User: How can a small helical binder cover a surface where oily side chains lie among charged ones, which are costly to shield from water? The target is S23 ribosomal protein from Cyanophyceae.

Target sequence: MSQTNFQKLDVYKLAEKLADEIWNIVIKWDALAKDTVGKQIIRSADSIGANIAEGDGRGSYQDHRRFIKIARGSLYETKHWLRRAYTRQLLSAIR

Starting minibinder: MSEEKKIRLLILEARFKIMKELFDLIEFAYSAGGGDKEDKEEIKKQRAYVEEMEEKLKKELEE

Modelled complex:
Amino acid sequence: MSQTNFQKLDVYKLAEKLADEIWNIVIKWDALAKDTVGKQIIRSADSIGANIAEGDGRGSYQDHRRFIKIARGSLYETKHWLRRAYTRQLLSAIR
Amino acid sequence: MSEEKKIRLLILEARFKIMKELFDLIEFAYSAGGGDKEDKEEIKKQRAYVEEMEEKLKKELEE
């Protein structure tokens, strides 16, 4: 059977893509930014996928839903740190 | 509809919501320093597909 478009709809793969793009952004920063904002945003971005994977492995649907909510929290934290990075002029290739 | 089916649908709905938010952040990250034109186009195509699949699921739930 050919690959279906539903099989390409993988929230885990999207979380990995975001985390990898964030990694590629952060590795270009100076040491102070890496050790402050960089530490926080890499941790929160990686947590999105980690909690999705945890939920997928849970045996109960209530636990699955709980980890999905935790993943959403990590997503909002990542959004917060992206805003802080933008404000601190860490997010421009031209800069 | 069984209680099990209701919970599974809530989980699926939550996954769609997270995917839509991830698309937003990935596009922002591309704008901020990463993605080329091809990457940006691929993400837009994936977003459109996800929205189509969500609409199909909502329609199945109404039936």

Model: It has to match both shape and polarity. Everything said here about structures and binding comes from computation, not measurement. Each trial makes substitutions in the best design so far, the incumbent, and is compared with it.

User: Binder L25, in helix 1, rests against target L18, L75 and K79. Does L25→Q push affinity up or down?

Model: Far down, by prediction, so the starting design stays. No reliable pose emerges. A polar amide probably sits poorly between the two target leucines.

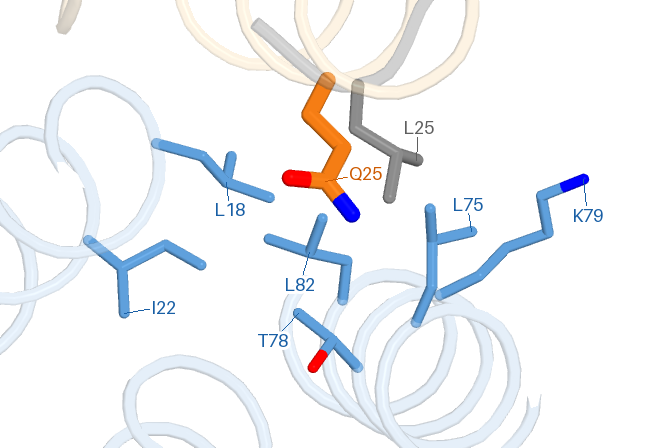
L25→Q overlaid on the earlier pose near target L18, L75 and K79, with the old side chain gray, the new orange and target residues blue. Dashes in these pictures mark polar contacts in a single prediction; only those that persist from model to model count as bonds in the text.

User: Binder I7 touches target Y61, and binder L22 nestles among target L14, A15, L18, I48 and L75. Would I7→F with L22→F hurt the grip?

Model: Yes, predicted binding weakens greatly, and both are dropped. The variant cannot be placed with confidence. A ring may crowd the enclosed position 22, though either substitution could be responsible.

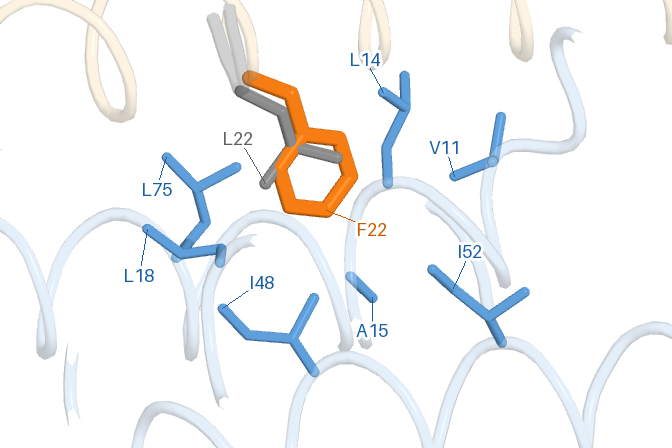
L22→F among target L14, A15, L18, I48 and L75.

User: Binder R8 lies against target Y61, and binder M19 against target V11 and L14. Good or bad for binding: R8→I with M19→F?

Model: Very bad in the prediction, so the incumbent stands. Without a trustworthy pose, contacts cannot explain it. Both substitutions replace flexible side chains with stiffer ones, which might fit less easily.

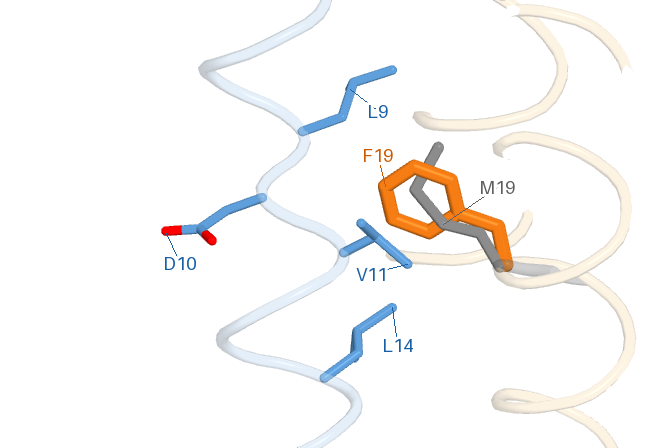
M19→F beside target L9, D10, V11 and L14.

User: Binder R15, in helix 1, forms a salt bridge with target D56. In the model, does R15→K tighten or loosen the complex?

Model: It tightens the modelled complex, and this variant becomes the incumbent. Lysine keeps the bridge, meets target V11, H64 and I68, and hydrogen-bonds to H64, while binder L22 loses target I48. The slimmer side chain probably fits better while supplying the same charge.

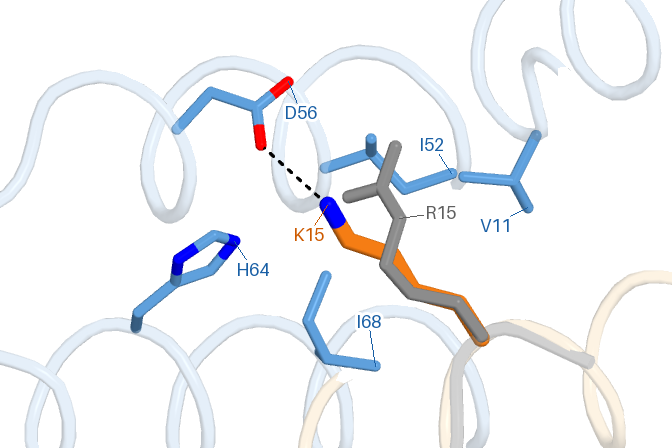
R15→K near target V11, D56, H64 and I68.

User: Binder I11 contacts target Y61, H64 and R65, and binder L22 contacts target L14, A15, L18 and L75. With I11→F and L22→E, should we expect improvement?

Model: No, expect a decline, so neither is kept. The binder docks differently, with F11 against target L18, L75 and K79, and E22 forming a salt bridge with target R72. The shift may avoid burying a charge among leucines, though the two effects cannot be separated.

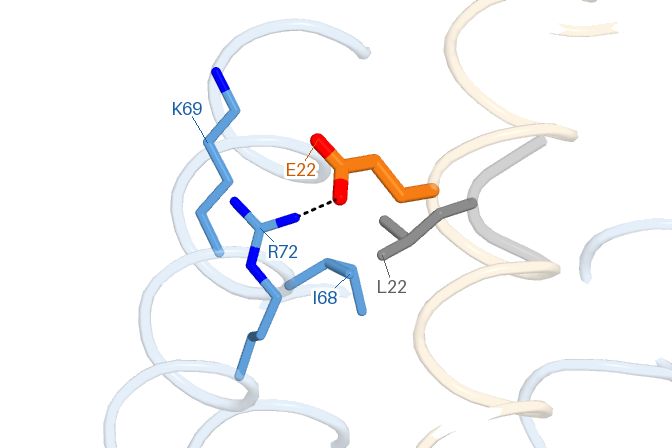
L22→E near target I68, K69 and R72, with the old binder overlaid on the variant's pose.

User: Binder K15 engages target V11, D56, H64 and I68, while binder K17 sits near the like charge of target R72. Does K15→F with K17→N make the association less stable?

Model: Yes, far less stable as computed, and the incumbent stays. Binder F15 keeps the packing but loses the salt bridge and hydrogen bond, and N17 finds no lasting partner. Binder L22 regains target I48, while binder I18 loses target I68. A nonpolar ring beside target D56 may be costly, but K17→N could contribute.

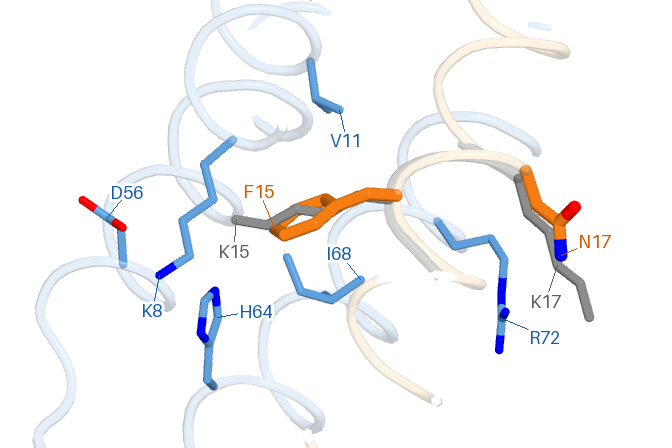
K15→F and K17→N near target V11, D56, H64, I68 and R72.

User: Binder M53, in helix 2, touches target F6. I'd welcome your opinion on whether M53→Q pushes affinity up or down.

Model: Neither direction, the prediction suggests, so M53 is retained. Glutamine touches target L9 instead, and binder K17, M19 and L22 pick up target R72, F6 and I48, respectively. This position seems peripheral enough to accept a polar group.

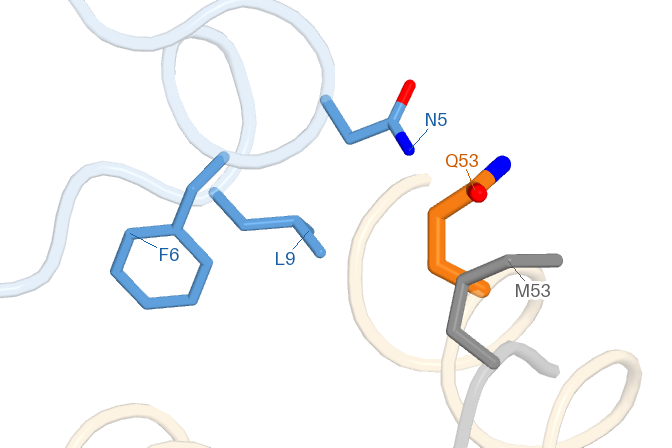
M53→Q beside target N5, F6 and L9.

User: Binder K17 is near target R72, and binder A32 rests on target L91. Would K17→T with A32→G hurt the grip?

Model: Yes, it is expected to weaken binding, and both are discarded. The pose changes, and neither new residue holds a consistent contact. Threonine and glycine both favor helices less than the residues they replace, so helix 1 may suffer.

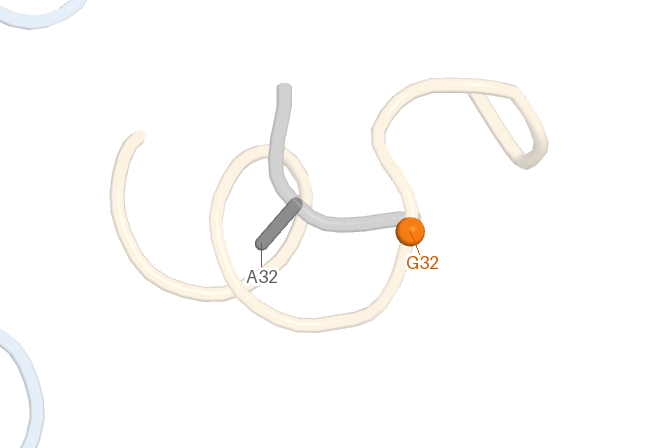
A32→G, with the old binder overlaid on the variant's pose and no target residue close enough to draw.

User: In the incumbent carrying K15, binder L25 still meets target L18, L75 and K79. Good or bad for binding on this background: L25→Q?

Model: Bad, by prediction, so leucine stays. Glutamine touches target L18, K79 and L82 but misses L75. Binder Q46 gains target L9, while binder I7 and I43 lose target Q62 and K17. Both trials of this substitution suggest that the patch prefers a nonpolar partner.

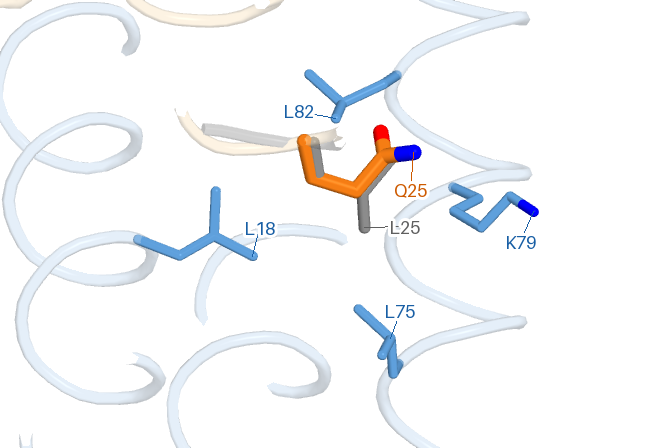
L25→Q among target L18, L75, K79 and L82.

User: Binder I7 lies against target Y61 and Q62, and binder V50, in helix 2, against target L9. Does I7→D with V50→I tighten or loosen the modelled complex?

Model: It loosens it in the model, and neither carries forward. Binder D7 keeps only target Y61, while I50 still reaches target L9. Binder K17 gains target R72, binder E21 hydrogen-bonds to target Y76, and binder I43 loses target K17. Aspartate may cover the tyrosine poorly, though its effect is not isolated.

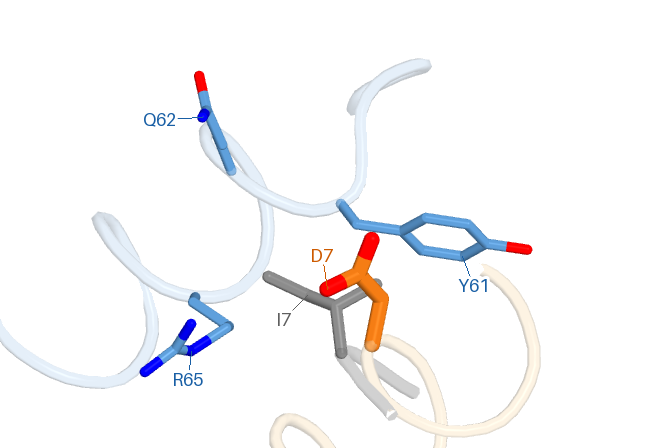
I7→D beside target Y61, Q62 and R65.

User: Binder L22 is surrounded by target L14, A15, L18 and L75. If we introduce L22→W alone, should the binder improve?

Model: No, expect a steep decline, which leaves the incumbent in place. No dependable binding arrangement appears. Tryptophan is probably too large for a hollow that accommodates leucine.

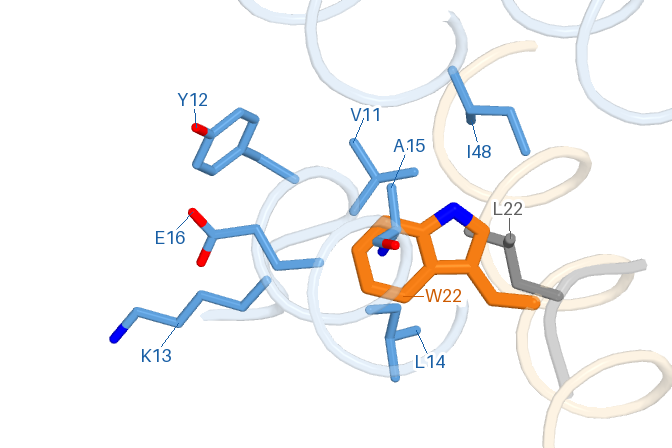
L22→W overlaid on the earlier pose near target V11, L14, A15 and I48.

User: Binder F23, next along helix 1, touches target L14. Does F23→L make the association less stable?

Model: No, predicted stability is about the same, and the incumbent keeps F23. Leucine also reaches target L14. Binder E21 gains a salt bridge to target R72 and a hydrogen bond to Y76, while binder I43 loses target K17. Nonpolar contact seems sufficient here, with or without a ring.

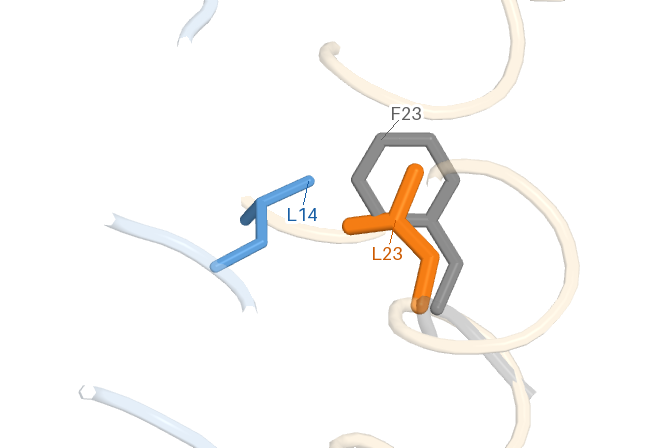
F23→L beside target L14.

User: Binder E21 leans on target L75, and binder A29 only grazes target E21 and I25. Do the binder substitutions E21→Q and A29→R push affinity up or down?

Model: Sharply down in the prediction, so both are dropped. The binder sits differently, with Q21 lacking a stable contact and R29 touching target Q3. Either the lost negative charge or the added bulk and positive charge could be responsible.

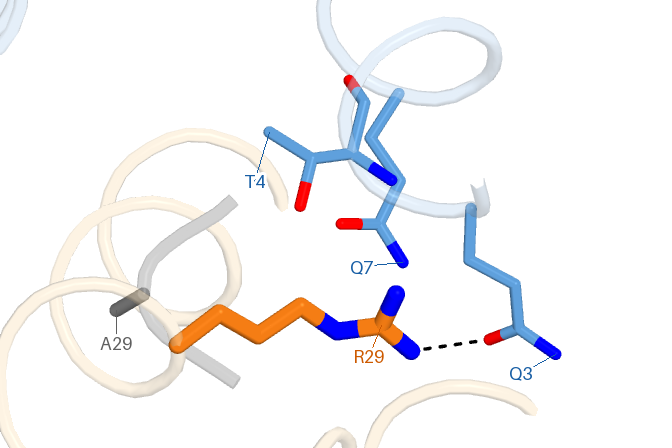
A29→R near target Q3, T4 and Q7, with the old binder overlaid on the variant's pose.

User: Binder F16, in helix 1, contacts target L9. Would F16→W hurt the grip?

Model: Yes, modelled binding weakens, so F16 stays. Tryptophan makes no persistent contact, although binder Q46 now reaches target L9. The larger ring may be unable to settle where phenylalanine does.

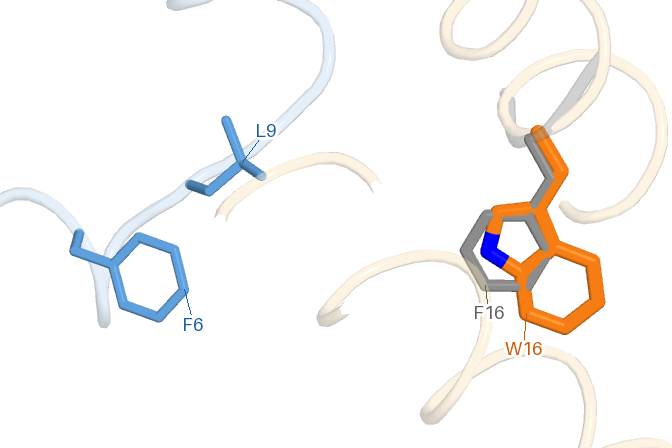
F16→W near target F6 and L9.

User: Binder I26 spans target L14, K17 and L18. Good or bad for binding: I26→Y?

Model: Very bad, as computed, and the incumbent holds. Tyrosine touches only target K17, which binder I43 no longer reaches. The long ring probably cannot tuck against the two leucines as compact isoleucine does.

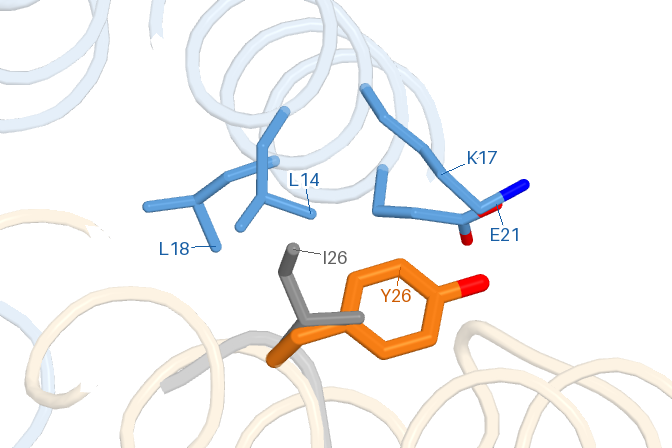
I26→Y beside target L14, K17, L18 and E21.

User: Binder I11 meets target Y61, H64 and R65, and binder K17 remains near target R72. In the model, does I11→L with K17→Q tighten or loosen the complex?

Model: It tightens the modelled complex, and both join K15 in the new incumbent. Binder L11 keeps the same neighbors, and Q17 lies against target R72. Binder E21 gains a salt bridge to target R72 and a hydrogen bond to Y76, and binder S31 reaches target I94. Meanwhile, binder K15 loses its polar bonds to target D56 and H64, and binder I18 loses target V11. Relief of charge repulsion is a plausible reason, but neither substitution can take sole credit.

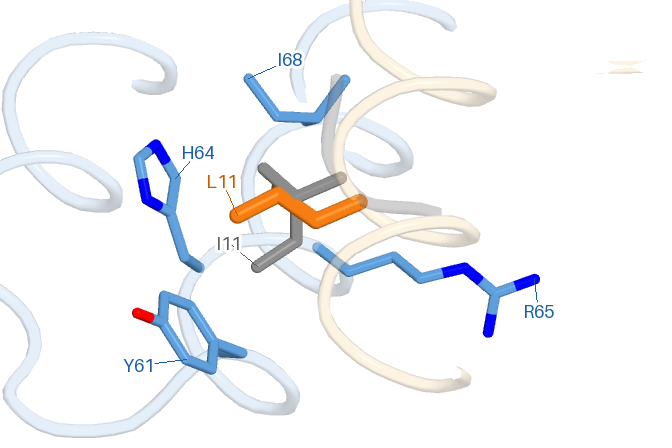
I11→L among target Y61, H64, R65 and I68.

User: Binder L22 still sits among target L14, A15, L18 and L75, and binder Y49, in helix 2, covers target F6 and L9. Should we expect improvement from L22→W with Y49→E?

Model: No, expect a large decline, so neither is kept. In an altered pose, W22 lies against target K17, L18 and E21, and binder E49 has no regular partner. This fits crowding at position 22, although losing the tyrosine may also matter.

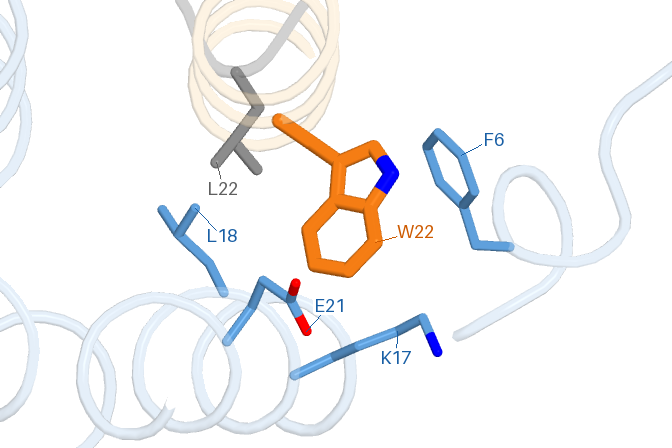
L22→W near target F6, K17, L18 and E21, with the old binder overlaid on the variant's pose.

User: Binder I18, midway along helix 1, contacts target I68, A71 and R72. Does I18→L make the association less stable?

Model: Yes, much less stable by prediction, so isoleucine stays. The binder shifts, and the new leucine touches target L14 instead. The two side chains are isomers, so the position of the branch probably matters to the fit.

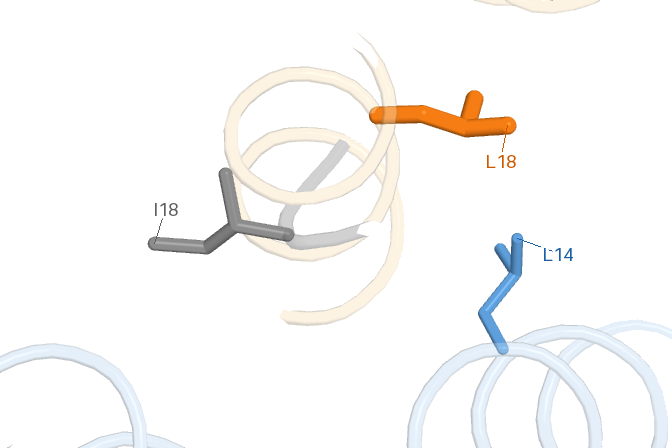
I18→L near target L14, with the old binder overlaid on the variant's pose.

User: Which design comes out best overall?

Model: The incumbent carrying I11→L, R15→K and K17→Q. It is predicted to bind far better than the starting design, and its interface is modelled with confidence.

Final sequence: MSEEKKIRLLLLEAKFQIMKELFDLIEFAYSAGGGDKEDKEEIKKQRAYVEEMEEKLKKELEE

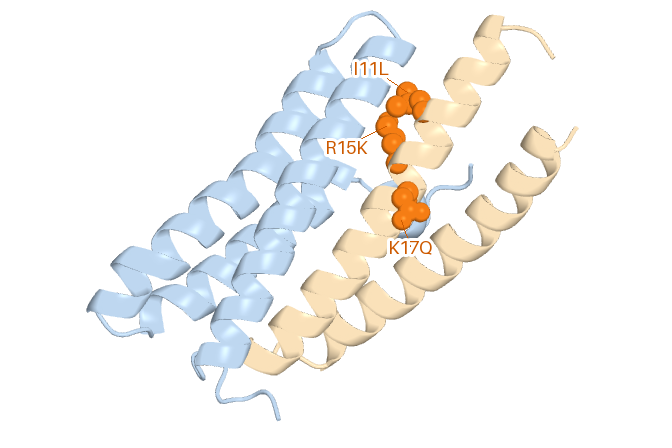
The whole final complex, with the target pale blue, the binder pale orange and side chains that differ from the start as orange spheres.

User: What does this target want from a binder?

Model: The predictions favor a closely fitted nonpolar stripe along helix 1. Binder L22, L25 and I26 cover the patch around target L14, L18 and L75, while binder I18 fits against target I68, A71 and R72, where even leucine is a poor replacement. At the ends, binder I7 and L11 meet target Y61, and binder F28 and A32 meet target L91 and I94. Helix 2 adds Y49 against target F6 and L9.

Beside that stripe, they favor lysine over arginine at binder position 15, and the best design presents neutral Q17 and acidic E21 to target R72. Individual polar bonds are an uncertain guide: that design lacks the K15 salt bridge, and the E21 bridge also appears in a variant with no predicted gain. Binder position 23 tolerates leucine, and 53 tolerates glutamine.

The predictions argue against bulkier aromatic side chains at binder positions 16, 22 and 26, and against a polar amide at 25. Negative charge at 7, 22 or 49, phenylalanine at 15 or 19, arginine at 29 and glycine at 32 also look unfavorable, though that evidence comes only from paired substitutions.